Substitutions in a minibinder against Mycobacterium tuberculosis RecR

A tyrosine is the only aromatic residue in the site studied on RecR, a recombination protein of Mycobacterium tuberculosis. It shares this surface with a proline-bearing loop and with helices that mix nonpolar and charged side chains.

Target sequence: MFEGPVQDLIDELGKLPGIGPKSAQRIAFHLLSVEPSDIDRLTGVLAKVRDGVRFCAVCGNVSDNERCRICSDIRRDASVVCIVEEPKDIQAVERTREFRGRYHVLGGALDPLSGIGPDQLRIRELLSRIGERVDDVDVTEVIIATDPNTEGEATATYLVRMLRDIPGLTVTRIASGLPMGGDLEFADELTLGRALAGRRVLA

Starting binder sequence: MTFKEAMEIAKQEVKEMFKKKLEKNPGKYDITIEEAFEIIDDIFEQGFDLWKEYRKKREKRFGKKGDQ

Modelled complex:
């Protein structure tokens, strides 16, 4: 139990996702033990992020400029948009090297249990992007790549319904499957069910 | 199937998803199943209004979906 600035630091650190009270305290006391210049660097970086990092006006990715590097890349297929929940998901898709379209970042997922509805997500921006041109290119395919959990699946269901009947637009969803090298016996029930539902005709 | 019929089916799917989540996590959320369903109803009603607005802009360039 501490007072003043030390307790304030513990309290602020404890607000971060994944940081419990014990971890917050350990981090706070570690920061007290480092050189003052280490604190100056951390504070400076936080200020630079707060003041200098912005979100792409087109897709919502983190960006140094009004438009991010992906939205500014003329080699990319502007007619195909991969819809993701967060900027970090873009990196996951980019690592596959399988995608040459552009992205749209929702800024989260629908979560009625936590009070997150469509007005807190970049859904209006998505619809505007589809209904109107960006760079004189019509979007002709959206790929829904929200996370495979309750919130992500609900978001996908919602978007599919909103977008399915829009003329000239193909709506696709990242396929679910069993991980390579796994045993069927140990597959998660939801994962197995979705894999069965997504079975393909081969003959 | 009409748009409204398909939307209703999707809404019920979402309700079932969150009902199961609440049942698996008793006491974790400060919300009842009934309250969650009301929020989900509102979410889908809001989406219908958004859809009407932007669908018209798209139809000007591509025609109505059923015209293909």
């Amino acid at each position: 139990m501490f007072e003043g600035p030390v307790q304030d630091l513990i309290d602020e650190l404890g607000k971060l996702p994944g940081i419990g009270p014990k971890s917050a305290q350990r981090i706070a006391f570690h920061l007290l033990s480092v050189e003052p210049s280490d604190i100056d660097r951390l504070t400076g970086v936080l200020a630079k992020v707060r003041d200098g990092v912005r979100f792409c006006a087109v897709c919502g990715n983190v960006s140094d400029n009004e438009r991010c590097r992906i939205c500014s890349d003329i080699r990319r297929d502007a007619s195909v948009v991969c819809i993701v929940e967060e900027p970090k998901d873009i990196q996951a898709v980019e690592r596959t090297r399988e995608f040459r379209g552009r992205y749209h970042v929702l800024g989260g997922a629908l979560d009625p249990l936590s009070g997150i509805g469509p007005d807190q997500l970049r859904i209006r921006e998505l619809l505007s992007r589809i209904g109107e041109r960006v760079d004189d290119v019509d979007v002709t395919e959206v790929i829904i790549a929200t996370d495979p959990n309750t919130e992500g699946e609900a978001t996908a269901t919602y978007l599919v319904r909103m977008l399915r009947d829009i003329p000239g637009l193909t709506v696709t969803r990242i396929a679910s499957g069993l991980p390579m090298g796994g045993d069927l016996e140990f597959a998660d029930e939801l994962t197995l069910g979705r894999a069965l539902a997504g079975r393909r005709v081969l003959a | 199937m009409t748009f409204k019929e398909a939307m209703e089916i999707a809404k019920q799917e979402v309700k079932e998803m969150f009902k199961k989540k609440l049942e698996k996590n008793p006491g974790k959320y400060d919300i009842t199943i009934e309250e969650a369903f009301e929020i989900i109803d509102d979410i889908f009603e809001q989406g219908f209004d958004l859809w009407k607005e932007y669908r018209k802009k798209r139809e000007k360039r591509f025609g109505k979906k059923g015209d293909q």

All structures and outcomes below reflect how a predictive model saw the interface, and none was measured in a laboratory. The binder had 68 residues, so every residue numbered above 100 belongs to the target.

Initially, the binder's first helix lay along target Thr150 to Arg161 and reached Leu113. Its second helix ran from Pro112 past Tyr158 to Glu132, and its tail loop met the region around Pro167. Each mutant was compared with the parent sequence, meaning the best design at that point.

The mutant carrying p.Trp51Leu and p.Lys57His in the second helix scored about level with the parent sequence and was not retained. Leu51 gave up a hydrogen bond to the target Met162 backbone but touched Met162 and Ile166. His57 stayed against Glu132 without the former salt bridge. New hydrogen bonding from binder Gln46 to Asp119 may have offset these losses.

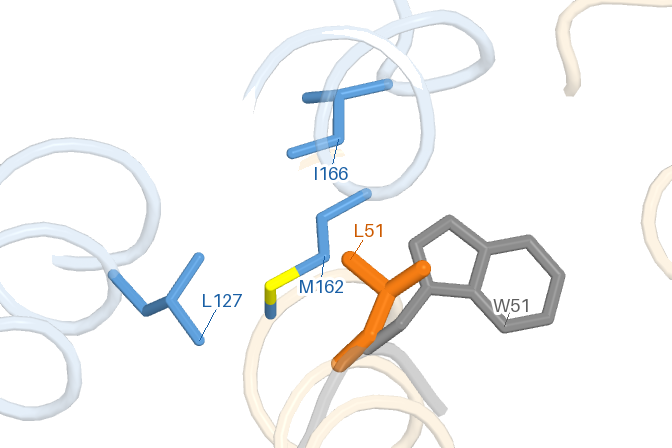
The p.Trp51Leu substitution beside Leu127, Met162 and Ile166, with the old side chain gray, the new one orange and target residues blue. Each close-up shows one of several predicted models, with close polar atoms joined by dashes; some don't hold up in repeat predictions, and the text doesn't count them.

Predicted affinity decreased with p.Gly47Val and p.Arg58Asn. In the second helix, Val47 added side-chain contact with target Pro118, Tyr158 and Met162 but lost glycine's backbone hydrogen bond to Tyr158. In the tail, Asn58 reached only Gly131, whereas the longer arginine had hydrogen-bonded to the backbone of Ile130, Val139, Pro167 and Gly168. Either change could have been responsible.

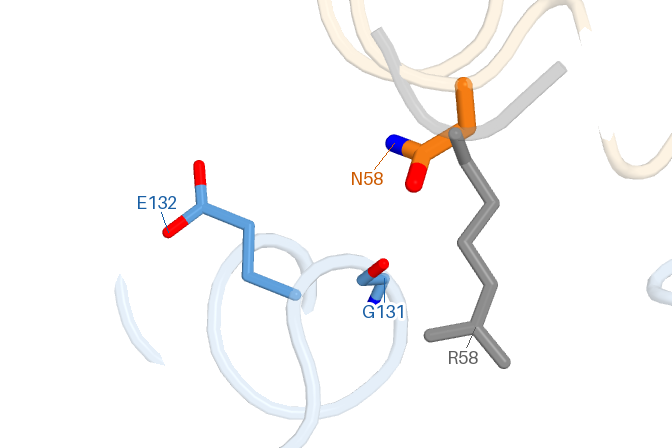
The p.Arg58Asn substitution near target Gly131 and Glu132, with the old binder laid onto the new pose.

Combining p.Ile43Val, p.Arg61Glu and p.Lys65Met gave a mutant that underperformed in silico. The smaller Val43, in the second helix, no longer reached target Pro112 or Gly117. In the tail, charge reversal at position 61 removed a salt bridge to Asp138, and Met65 lost lysine's hydrogen bonds to the Arg164 and Leu169 backbone. The costs could not be separated.

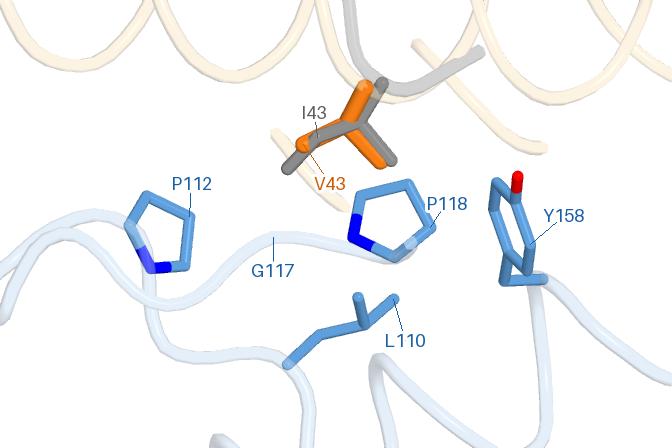
The p.Ile43Val substitution among target Leu110, Pro112, Gly117, Pro118 and Tyr158.

Together, p.Met7Glu, p.Phe18His and p.Lys57Thr left predicted affinity essentially unchanged. In the first helix, Glu7 formed a salt bridge with target Arg161, while His18 kept Pro112, Leu113 and Thr150 but released Glu151 and Ala154. Thr57 lost the salt bridge to Glu132, so gains and losses may have balanced.

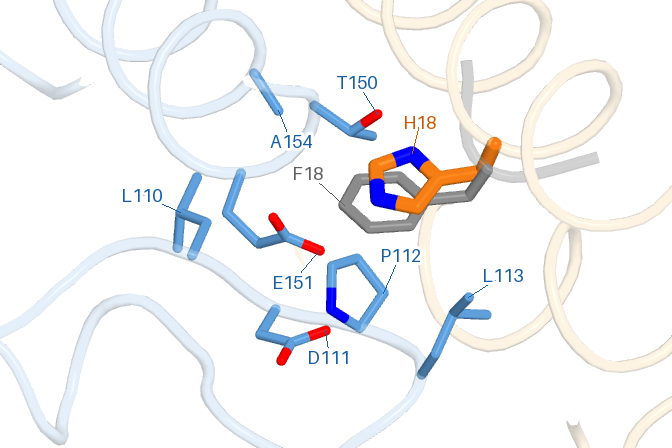
The p.Phe18His substitution beside target Pro112, Leu113, Thr150, Glu151 and Ala154.

The pair p.Leu50Met and p.Trp51Gln scored slightly above the parent sequence, and both substitutions were carried forward. Met50, in the second helix, kept leucine's contacts with target Arg124 and Leu127 and added Ile123, plausibly through its longer, flexible side chain. Gln51 preserved the hydrogen bond that tryptophan had made to the Met162 backbone.

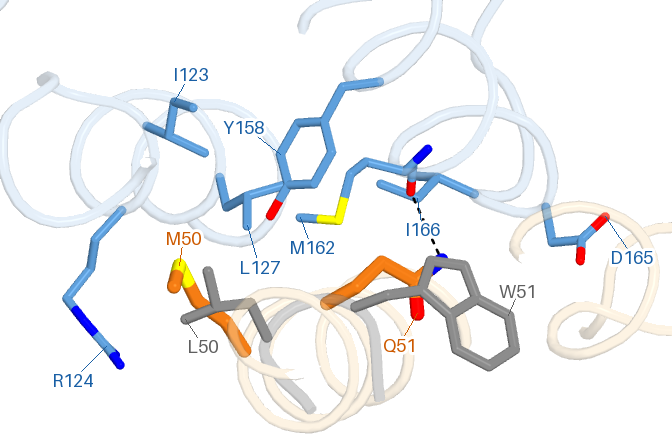
The p.Leu50Met and p.Trp51Gln substitutions near target Ile123, Arg124, Leu127 and Met162.

With p.Arg58Trp and p.Lys65Val, predicted affinity increased, and this mutant became the parent sequence. Trp58 exchanged arginine's hydrogen bonds for one to the target Leu127 backbone and settled against Leu127, Leu163 and Ile166. Val65 likewise gave up hydrogen bonding and rested on Asp165 and Ile166. Covering nonpolar surface may have helped, although neither substitution was tested alone.

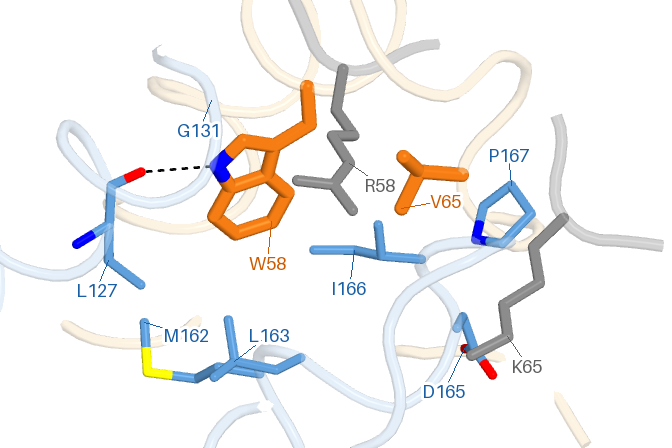
The p.Arg58Trp and p.Lys65Val substitutions near target Leu127, Leu163, Asp165 and Ile166.

The tail substitutions p.Arg61His and p.Phe62Trp roughly matched the parent sequence in silico and were not kept. His61 replaced the salt bridge to target Asp138 with a hydrogen bond and removed a positive charge from beside Arg133, possibly an even trade. Trp62 retained Ile166 and Pro167 while exchanging Ile130 for Asp138.

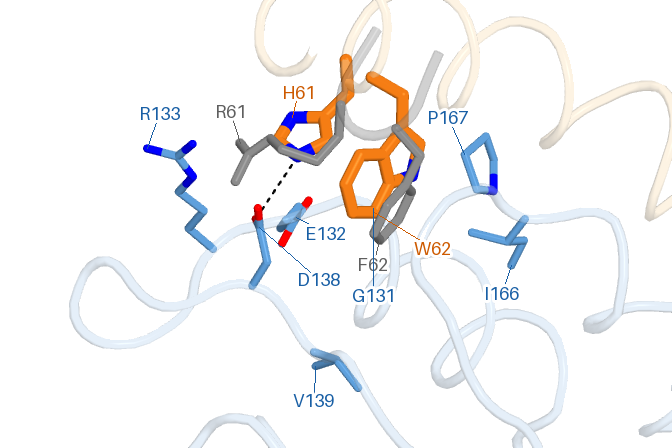
The p.Phe62Trp and p.Arg61His substitutions near target Arg133, Asp138, Ile166 and Pro167.

Predicted affinity held steady with p.Ile43Trp, p.Tyr54Phe and p.Trp58Arg. Trp43 kept isoleucine's contacts and added target Asp111. Phe54, late in the second helix, touched the same residues as tyrosine, suggesting that the hydroxyl was dispensable. Arg58 recovered its original hydrogen bonds, so tryptophan did not appear essential in this combination. The parent sequence stayed as it was.

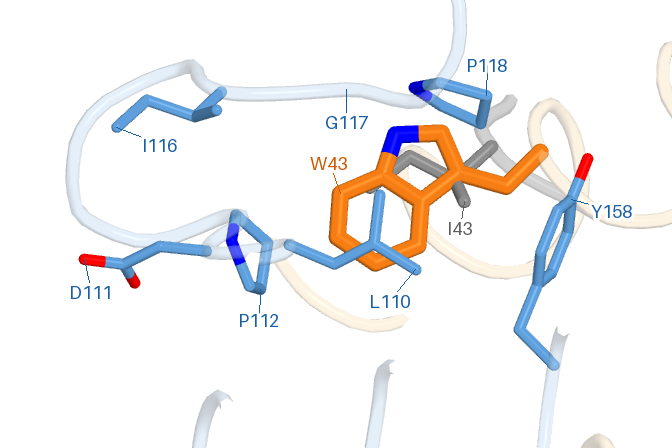
The p.Ile43Trp substitution among target Leu110, Asp111, Pro112, Pro118 and Tyr158.

The mutant with p.Phe18Asn and p.Arg61Glu scored far below the parent sequence. It could not be placed reliably on the target, so its contacts were unknown. Binder Phe18 had spanned the gap from Pro112 and Leu113 to Thr150, Glu151 and Ala154, which a small amide may do less well than a ring. Glu61 would also bring negative charge toward Asp138, arginine's former partner.

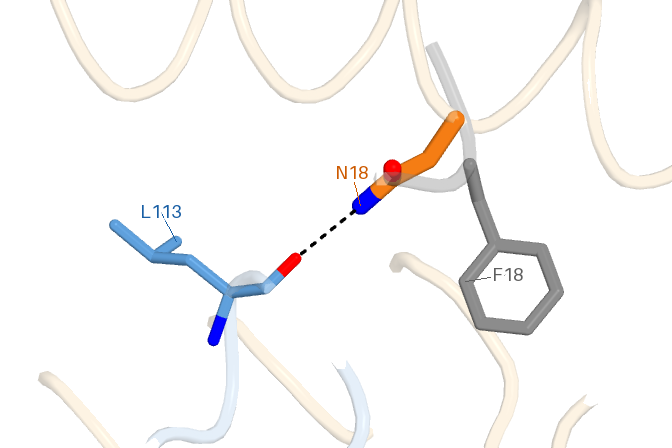
The p.Phe18Asn substitution near target Leu113, with the old binder laid onto the new pose.

Introducing p.Ala6Glu and p.Tyr54Arg made little difference to predicted affinity. In the first helix, where alanine had only grazed target Arg161, Glu6 paired with Arg164 but also approached the like-charged Asp165. Arg54 left Arg124 and formed a salt bridge with Glu132. Binder Met50 lost contact with Leu127 and Trp58 lost its hydrogen bond there, perhaps cancelling any benefit.

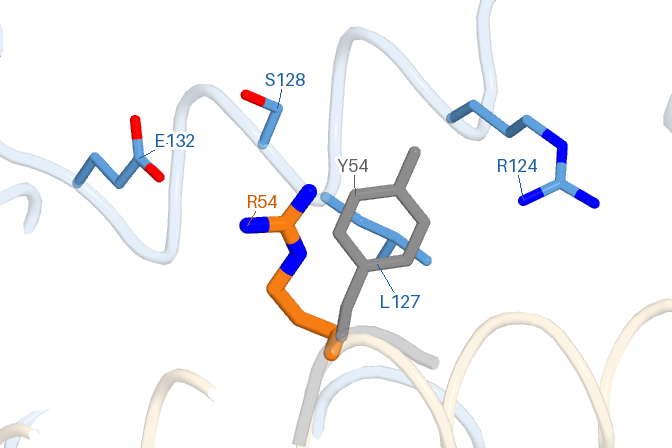
The p.Tyr54Arg substitution beside target Arg124, Leu127, Ser128 and Glu132.

When p.Met17Tyr, p.Ile40Met and p.Tyr54Met were combined, predicted affinity decreased sharply. Tyr17, in the first helix, kept target Glu153 and Ala154 and added a hydrogen bond to Arg194. In the second helix, Met40 still touched Pro112, and Met54 lost Arg124. Binder Ile31 also parted from Leu113, but these modest changes did not explain so large a drop.

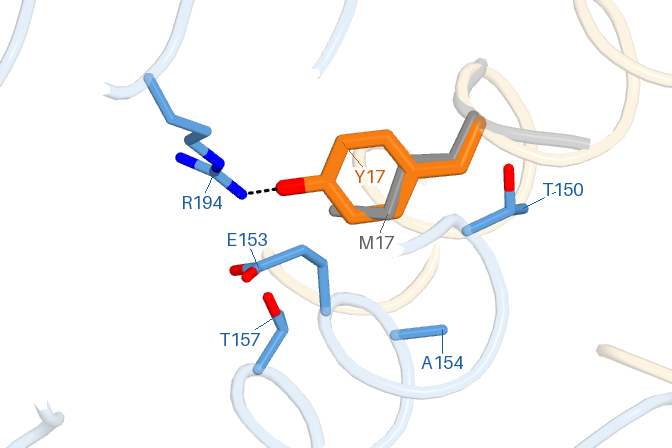
The p.Met17Tyr substitution near target Glu153, Ala154, Thr157 and Arg194.

A mutant bearing p.Ala6Gly, p.Tyr54Met and p.Trp58His slightly outperformed the parent sequence in silico and replaced it. Gly6 remained marginal, Met54 kept only target Leu127, and His58 lay against Gly131 and Glu132 instead of tryptophan's nonpolar patch. The gain may have been indirect, since binder Arg61 newly touched Ile130 and Gly131 and hydrogen-bonded to the Val139 backbone. Met54 alone was therefore an unlikely cause of the preceding mutant's drop.

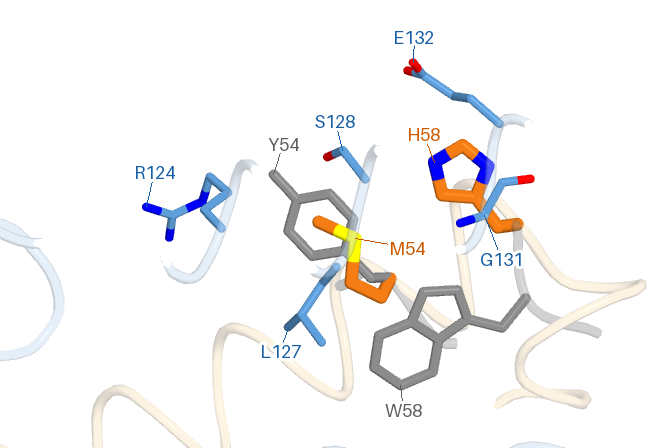
The p.Trp58His and p.Tyr54Met substitutions near target Leu127, Gly131 and Glu132, with the old binder laid onto the new pose.

The combination of p.Asp30Arg and p.Ala36Tyr scored below the parent sequence. Position 30, in the loop between the binder's helices, made no lasting target contact with either side chain. Tyr36 pressed against Pro112 and Leu113, which alanine had only brushed, while binder Phe18, Lys21 and Leu22 all lost Leu113. The added ring may have displaced them.

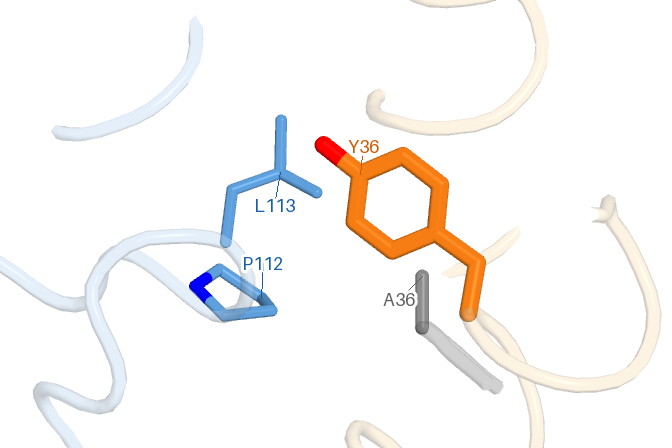
The p.Ala36Tyr substitution beside target Pro112 and Leu113.

With p.Phe3Glu and p.Ile43Phe, the binder underperformed in silico. Glu3, early in the first helix, traded nonpolar contact with target Met162 for a salt bridge to Arg161. Phe43 left Pro112 and reached Ile116, Leu121 and Ile123. The pose shifted, and binder Gly47 lost its hydrogen bond to Tyr158. Bulk alone seemed an insufficient explanation, because Trp43 had been tolerated.

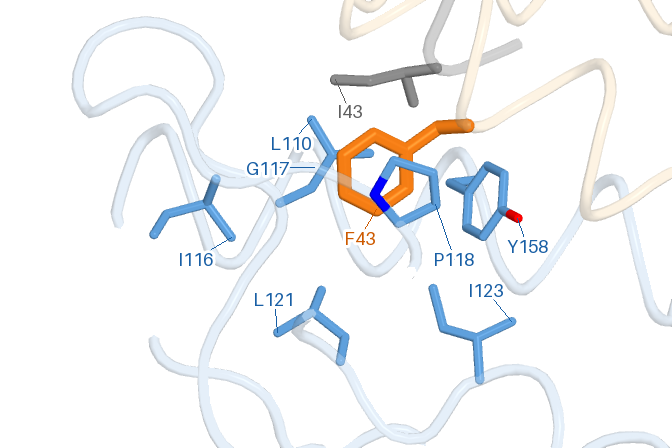
The p.Ile43Phe substitution among target Leu110, Ile116, Leu121, Ile123 and Tyr158.

The p.Gln46Ile and p.Phe62Tyr mutant scored on a par with the parent sequence. Ile46, in the second helix, stayed on target Pro118 but could not supply glutamine's hydrogen bond to the Asp119 backbone. Tyr62 lost Ile130 and gained a hydrogen bond to the Leu127 backbone, which may have compensated.

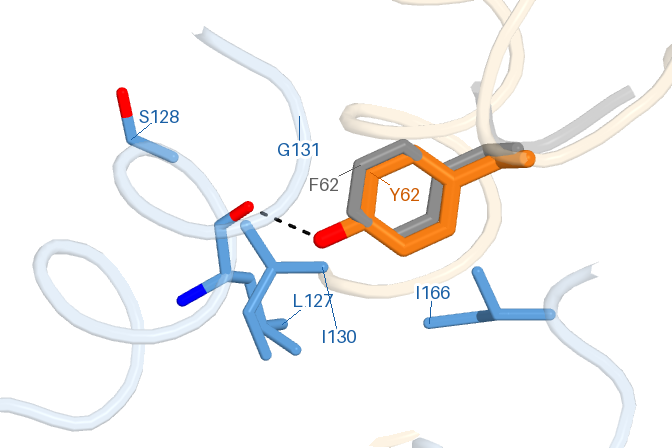
The p.Phe62Tyr substitution near target Leu127, Ile130, Gly131 and Ile166.

After p.Met1Tyr and p.Leu22Tyr, predicted affinity was about the same, and neither was retained. The binder's first residue remained only faintly in touch with target Arg161. Tyr22, in the first helix, loosened leucine's contact with Leu113, while the backbone of binder Thr2 and Phe3 gained hydrogen bonds to Arg161.

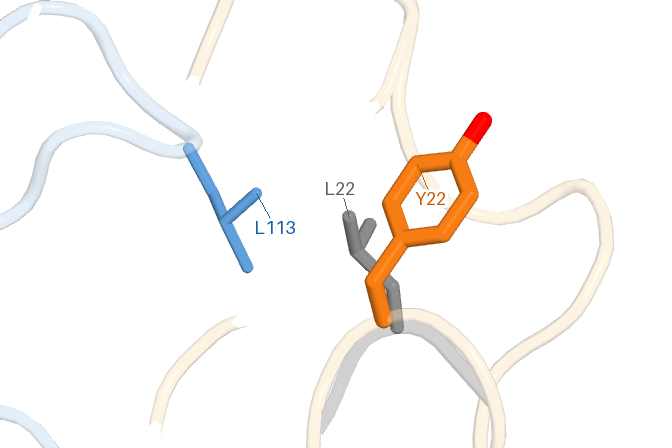
The p.Leu22Tyr substitution beside target Leu113.

The set p.Phe3Tyr, p.Tyr29Val and p.Ile40Phe underperformed in silico by a wide margin. Tyr3 and Phe40 kept their predecessors' contacts with target Met162 and Pro112, respectively. Val29, in the connecting loop, no longer reached Leu113, and binder Lys21 lost it too. Uncovering this leucine was a plausible cause, but so was replacing Ile40, which had also changed in an earlier steep decline.

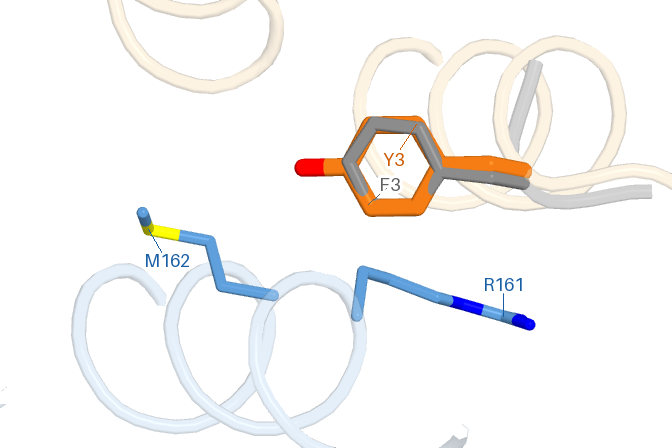
The p.Phe3Tyr substitution near target Arg161 and Met162.

The best design overall carried p.Ala6Gly, p.Leu50Met, p.Trp51Gln, p.Tyr54Met, p.Arg58His and p.Lys65Val. It scored far above the starting binder, and its interface was predicted with confidence.

Final binder sequence: MTFKEGMEIAKQEVKEMFKKKLEKNPGKYDITIEEAFEIIDDIFEQGFDMQKEMRKKHEKRFGKVGDQ

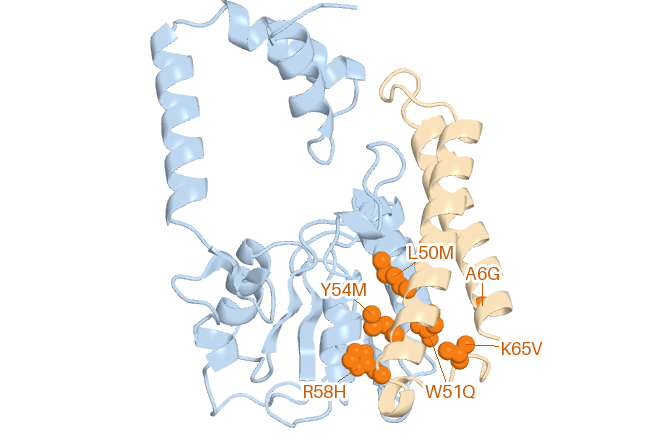
The whole final complex, with the target pale blue, the binder pale orange and side chains that differ from the start as orange spheres.

The predictions favored a largely nonpolar enclosure of target Pro112 and Leu113, supplied by binder Phe18, Leu22, Tyr29, Ile31, Ile39 and Ile40, with Lys21 pairing with Glu151 alongside. Binder Val14 and Met17 covered Ala154, and Phe3 and Met7 covered Met162. Around target Tyr158 and Pro118, the favored arrangement kept Ile43 and Gly47, whose backbones hydrogen-bonded to the tyrosine. Farther along, it combined a flexible nonpolar Met50 reaching Ile123 with Gln51, and placed Met54 and Phe62 on Leu127 and Arg61 against the target backbone. Binder positions 54 and 58 accepted varied side chains.

The predictions disfavored mutants with glutamate at binder position 61, small side chains at 18 or 29, added bulk at 17, 36 or 47, valine or phenylalanine at 43, or a replacement for Ile40. Each of these came with other substitutions, so individual blame remained uncertain. No mutant that added a peripheral salt bridge increased predicted affinity, whereas every gain involved the end of the second helix or the tail and left the residues enclosing Pro112 and Leu113 unchanged.